A glutamine lies on a strand of the target, phosphoribosyl-AMP cyclohydrolase from Hyphomicrobiales, where three side chains of a 73-residue minibinder converge on it. Every structure and outcome described here is computed, and none rests on a binding measurement.

The target sequence is: MTETIETTRSFEPRFSPDGLIPAIVTDRRTGDVLMFAYMNKEALDETIASGIAHFWSRSRGKLWKKGEESGNLLQVADIRTDCDQDVVWLAADVQGDGVACHTGARSCFYRRVVQRPSGEPALEFADLPSPKETSK

The starting binder is: GKEKLFLKELRKYHERNKKHFSKKEAEKQDRAYLEILSKSKSMKDILRRFEESPDAPGLILNTRILIAKYLNQ

The predicted pose of the binder on its target:
């Protein structure tokens, strides 16, 4: 039963004209957002085939296996797509040291946008809490 | 039947996934994989056990894919 992109059971990822689809990565156990990156078709196919998150590096023009040097590979447990199939969402377990950012932070979103007393926006360092403290 | 084909393909995914890890980590994954398969009564039981295991999270995705393939969902 196929009616629209929103009701189809066919996986038809909508790559941009540059051949890329955005990928959101969350921690499977907590739901915390860990990082955002882009995949081309090769990266998406390799991720599905191996269970290891792969992305496309526009600056280097090549496939990128997240965590290859650090050992902090992303083991992908689930892949979802949005209603018009132009974003993918990876729920993953971070291996190795359990940190997803090359800076050593658990999440690449380790800074919060805040407002200084003078009124201008600024950043405050606020990494996401340990899974032990947020475990259900 | 379907279960034999499922297990054959799941083994291929396991081998492809574990080659990305050190020998020590791959051995932990092998132990979890074999234990789960030996204890499980169905494809869905295999998935549930992988979801609960700390040592085989990369097999969760592939197990879901194979369940959909062999259960026509």
């Amino acid at each position: 039963m196929t009616e629209t992109i929103e009701t189809t059971r066919s996986f038809e990822p909508r790559f941009s004209p540059d051949g890329l689809i955005p990928a959101i990565v969350t921690d499977r156990r907590t739901g915390d957002v860990l990082m955002f990156a882009y995949m081309n078709k090769e990266a998406l196919d390799e991720t599905i085939a191996s269970g290891i998150a792969h992305f496309w590096s526009r600056s280097r023009g090549k496939l990128w296996k997240k965590g290859e040097e650090s050992g902090n590979l992303l083991q992908v447990a689930d892949i979802r797509t949005d209603c018009d199939q132009d974003v993918v969402w990876l729920a993953a377990d971070v291996q190795g040291d359990g940190v997803a950012c090359h800076t050593g932070a658990r999440s690449c979103f380790y800074r919060r946008v805040v407002q200084r007393p003078s009124g201008e926006p600024a950043l405050e360092f606020a990494d996401l809490p340990s899974p032990k403290e947020t475990s259900k | 039947g379907k279960e034999k084909l499922f297990l054959k393909e799941l083994r291929k995914y396991h081998e492809r996934n574990k080659k990305h890890f050190s020998k020590k980590e791959a051995e932990k994954q092998d132990r979890a994989y074999l234990e789960i398969l030996s204890k499980s009564k169905s494809m869905k039981d295999i998935l549930r056990r992988f979801e609960e295991s700390p040592d085989a999270p990369g097999l969760i995705l592939n197990t879901r894919i194979l369940i959909a393939k062999y259960l026509n969902q």

This glutamine is the target's Q75, and the binder reaches it with N17, F21 and P57. The binder's first helix, bearing Y13, R16, N17 and H20, lies along the target's E46, A49, S50 and I52. Its fourth helix, bearing P57, I60, L61 and R64, covers the target strand from Q75 to I79. Each design below mutates one binder residue in the template, meaning the best design so far, and is compared with that template.

R64F, in the fourth helix, comes out far behind in the prediction. The arginine forms a salt bridge with the target's D78 and a hydrogen bond to the backbone of A77. Phenylalanine can supply neither, and the complex is no longer modelled reliably. The loss of these polar links is a likely cause.

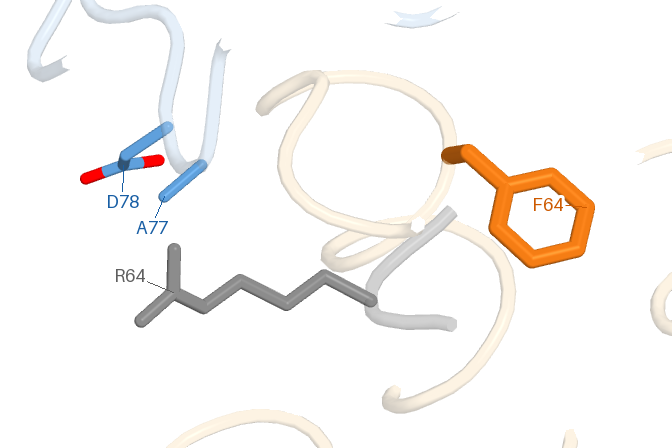
R64F laid onto the earlier design's pose near target A77 and D78, with the old side chain gray, the new one orange and target residues blue. Here and below, any dashes link polar atoms that lie close in one sampled model; the text goes by what most predictions agree on, which may be fewer bonds.

With R16F, in the first helix, the design is expected to be a weaker binder. Both side chains rest against the target's A49 and S50, but only arginine pairs with E46. The binder's F21 also loses touch with target Q95. An uncharged, rigid ring may be a poor neighbour for the glutamate.

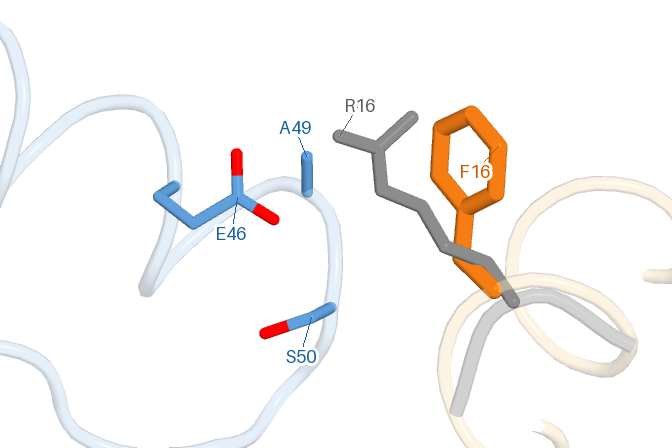
R16F beside target E46, A49 and S50.

H20Y leaves the prediction about level, so the template stays. The histidine lies against the target's S50, I52 and K65 and hydrogen-bonds to the lysine. Tyrosine keeps the packing, extends it to H54, and trades the K65 bond for bonds to E46 and H54. The backbone of binder G58 also gains a bond to target Q75. A longer list of contacts need not mean a better design.

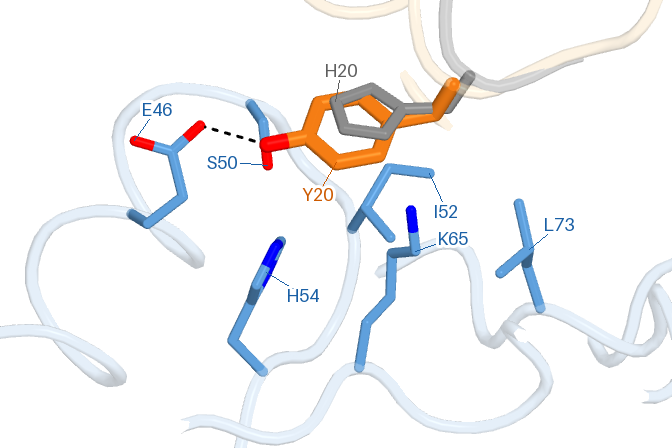
H20Y among target E46, S50, I52, H54, K65 and L73.

Y13W falls behind in the prediction. The tyrosine, in the first helix, leans on the target's A49, while the tryptophan design has no dependable placement on the target. The larger ring may not fit here, though there are no trustworthy new contacts to confirm that.

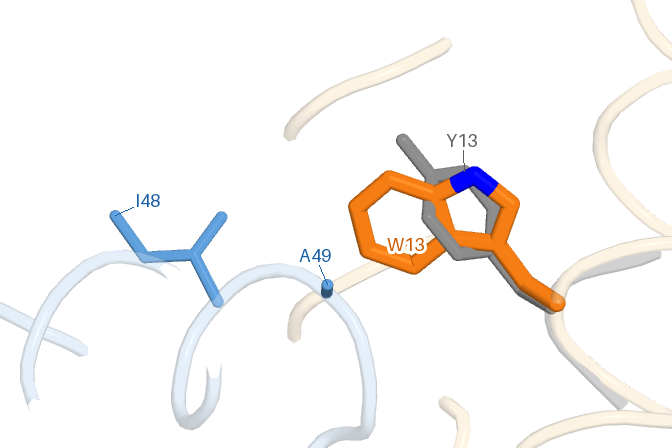
Y13W next to target I48 and A49.

P57A is expected to be a stronger binder and becomes the template. Proline, in the fourth helix, touches the target's Q75 and D93, and alanine keeps only D93. Since the gain comes with less contact, a plausible reading is that a smaller residue, free of proline's ring constraint, lets this helix settle more comfortably against the strands.

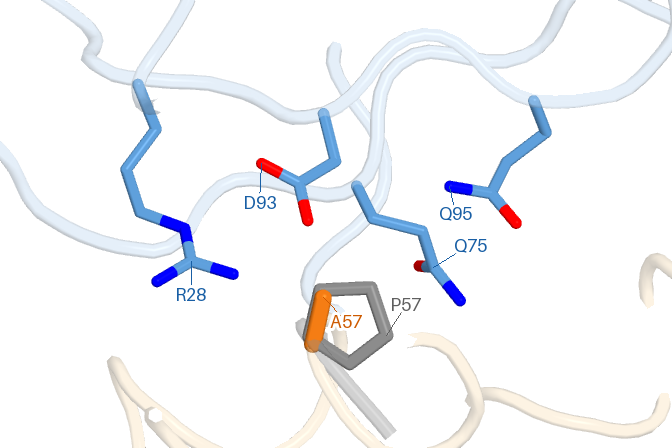
P57A with target R28, Q75, D93 and Q95.

K18I makes no clear difference to the prediction and is not kept. Neither side chain at this first-helix position holds a lasting contact with the target. Elsewhere, binder Q29 gains a hydrogen bond to target Q75, and binder L61 shifts its packing from the target's V76, A77 and D78 toward I48, with no net benefit.

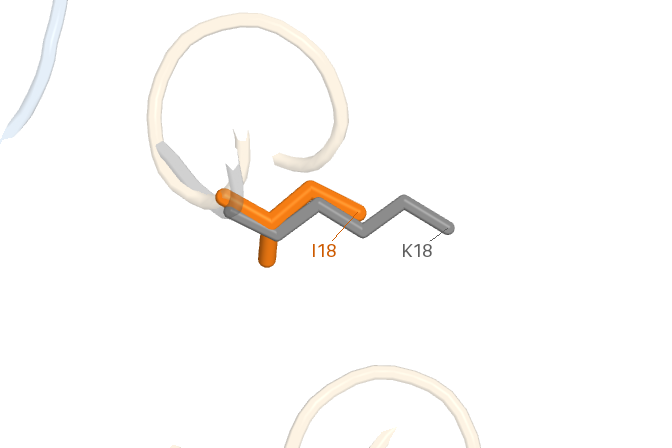
K18I, with no target residue close enough to draw.

A56L comes out ahead in the prediction and joins P57A in the template. This residue sits in the loop before the fourth helix, and neither alanine nor leucine engages the target steadily. Around it, however, the backbones of binder D55 and G58 gain hydrogen bonds to target Q75, while binder L61 gives up packing against target V76, A77 and D78. Leucine may act indirectly, by shaping the loop so that its main chain faces the glutamine.

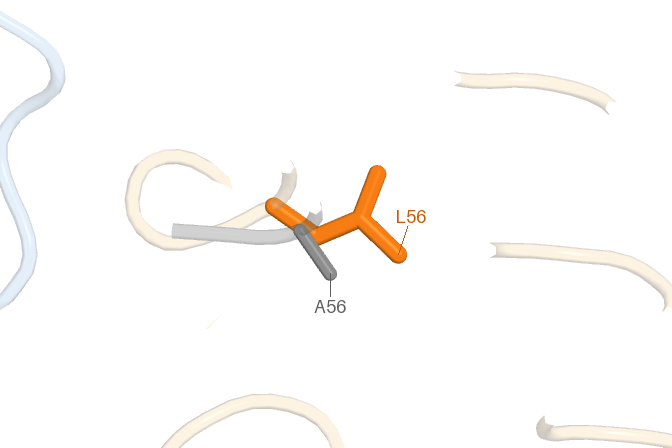
A56L, with no target residue within drawing range.

The prediction puts A57I behind the template. Isoleucine adds the target's R28 and Q75 to the D93 contact that alanine makes. Meanwhile, the backbone of binder E51 loses its hydrogen bond to target R28, and binder F21 parts from target Q95. Alanine has now outdone both proline and isoleucine, which suggests a tight space where extra bulk displaces neighbouring contacts.

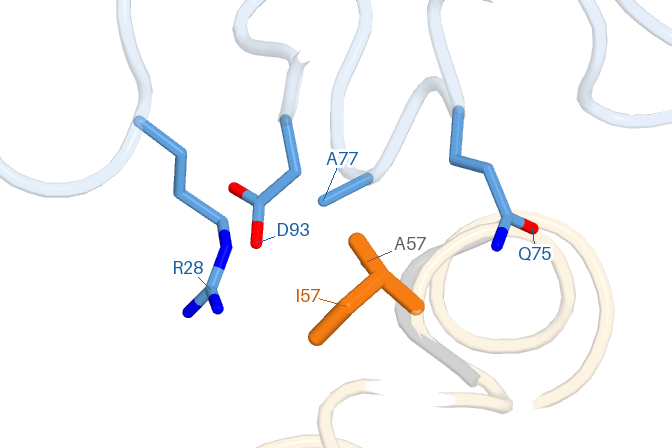
A57I among target R28, Q75, A77 and D93.

H20R is expected to be a much weaker binder. In the template, histidine lies against the target's I52 and K65 and hydrogen-bonds to K65. With arginine, no reliable binding arrangement emerges. A positive charge beside that lysine is a likely liability, and this reading fits the tolerance of tyrosine, a neutral ring that can also form hydrogen bonds.

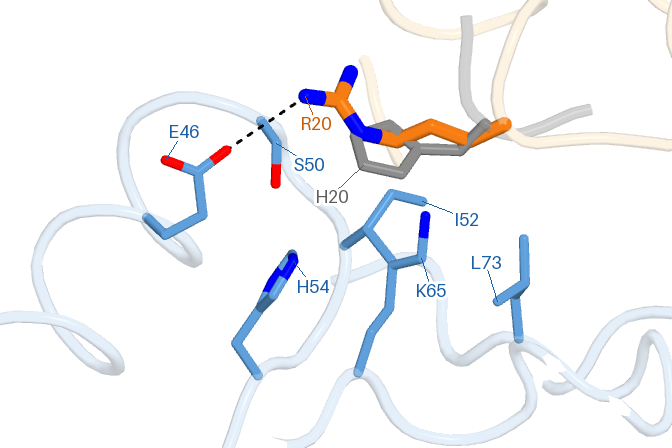
H20R surrounded by target E46, S50, I52, H54, K65 and L73.

For S53K the prediction is essentially unchanged, and the serine stays. In the loop after the third helix, it only grazes the target's R28, and lysine finds no regular partner. The adjacent binder P54 gains contact with target D93 and a backbone hydrogen bond to Q95, without an overall advantage.

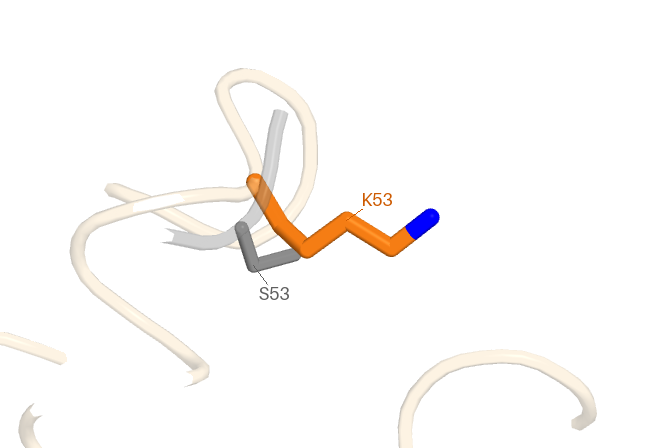
S53K, with no target residue near enough to show.

N17T comes out about even in the prediction and is not adopted. Asparagine hydrogen-bonds to the target's S50 backbone and to Q75. Threonine keeps the first bond, drops the second and packs against I52, while the backbone of binder A57 picks up a bond to Q75. Either small polar residue seems able to serve, perhaps because both hold on to S50.

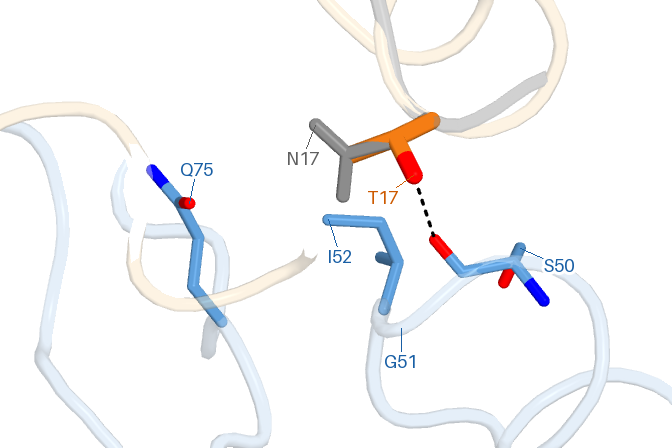
N17T near target S50, G51, I52 and Q75.

R64Y yields a design that is expected to bind more weakly. The template's salt bridge to target D78 disappears, and tyrosine makes no sustained contact in its place. A hydroxyl on the ring apparently cannot stand in for arginine's charge and flexible reach.

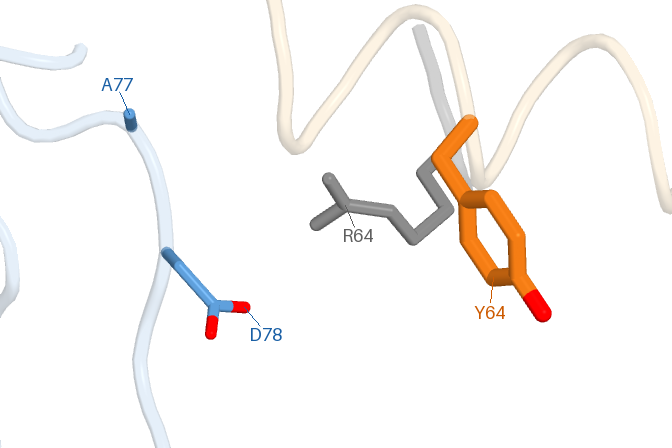
R64Y beside target A77 and D78.

Q29R, in the second helix, moves ahead in the prediction and is carried into the template alongside A56L and P57A. The glutamine only brushes the target's Q75, whereas arginine hydrogen-bonds to target Q95. The longer side chain, with its several hydrogen-bond donors, probably helps by giving this helix a definite attachment to a target loop.

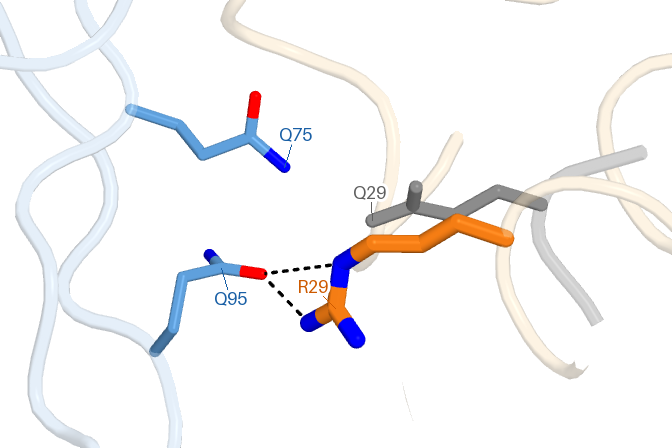
Q29R with target Q75 and Q95.

R16K is expected to bind about as well as the template, which keeps its arginine. Lysine loses the salt bridge to target E46 and only skims A49 and S50. That bridge therefore looks dispensable, and its loss alone is unlikely to explain R16F. What arginine and lysine share, and phenylalanine lacks, is a flexible, positively charged side chain near an acidic residue.

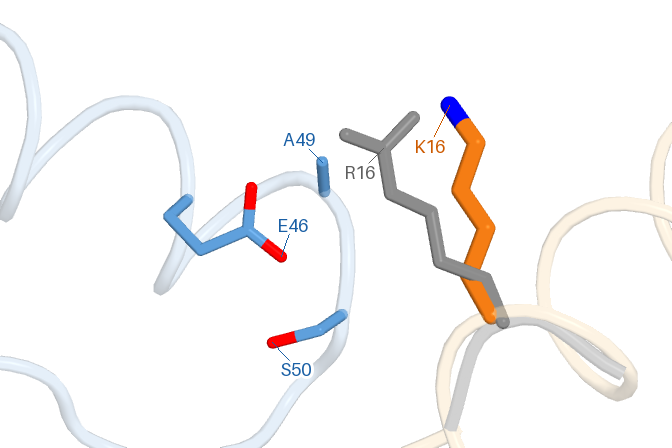
R16K near target E46, A49 and S50.

N62F neither gains nor loses appreciably in the prediction, and is set aside. In the template, this fourth-helix asparagine hydrogen-bonds to the backbone of target I48, while phenylalanine has no persistent contact. Binder Y13 gains bonds to the target backbone at I48 and G51 and packs against S50, and binder N17 loses contact with target I52. These exchanges may roughly cancel.

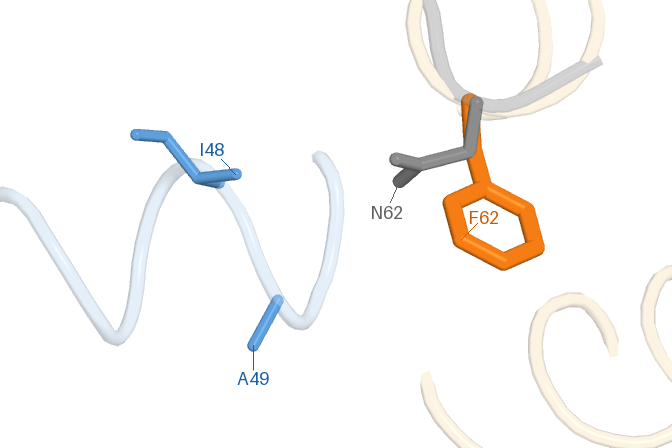
N62F next to target I48 and A49.

R64H trails the template in the prediction. Histidine is shorter than arginine and usually uncharged, and it replaces the salt bridge to target D78 with no stable contact. Phenylalanine, tyrosine and histidine all do worse here, which points to the charge pair as the valuable feature, although another positive residue such as lysine is untested.

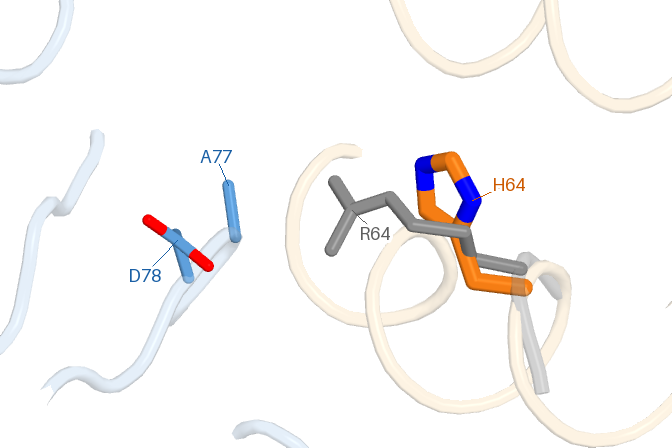
R64H beside target A77 and D78.

The best design overall carries Q29R, A56L and P57A. It comes out far ahead of the starting binder in the prediction, and its interface is modelled with confidence.

Its sequence is: GKEKLFLKELRKYHERNKKHFSKKEAEKRDRAYLEILSKSKSMKDILRRFEESPDLAGLILNTRILIAKYLNQ

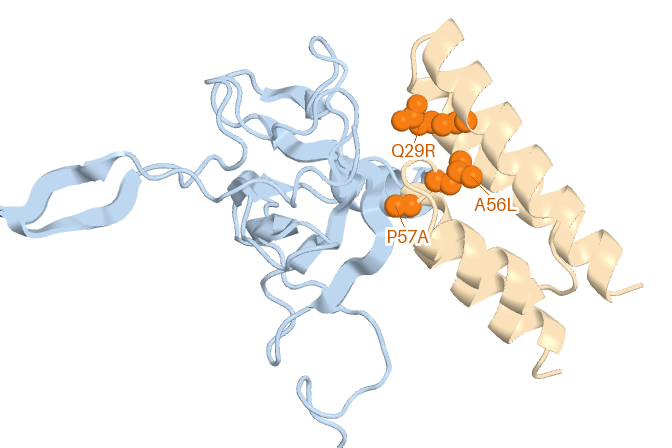
The whole final complex, with the target pale blue, the binder pale orange and the side chains that differ from the start as orange spheres.

The predictions favor a binder that surrounds the target's Q75 with hydrogen bonds, here from N17 and the backbones of D55 and G58, and sets the ring of F21 against target I52, L73, Q75 and Q95. Along the adjoining stretch of strand, binder I60 and L61 provide hydrophobic packing on target A77 and I79, and L61 bonds backbone to backbone with A77. Arginine is preferred at binder position 64 to pair with target D78, and at 29 to reach target Q95. Position 57 does best with a small alanine, and 56 with leucine, seemingly for the shape of the loop.

On the first helix, the predictions favor a flexible positive residue at 16 near target E46, a small polar one at 17 for the S50 backbone, histidine or tyrosine at 20, and tyrosine over tryptophan at 13. The mutations tried at 18, 53 and 62 matter little. The choices to avoid, by these predictions, are aromatic rings at 64, phenylalanine at 16, bulk at 57, and arginine at 20 beside the target's K65.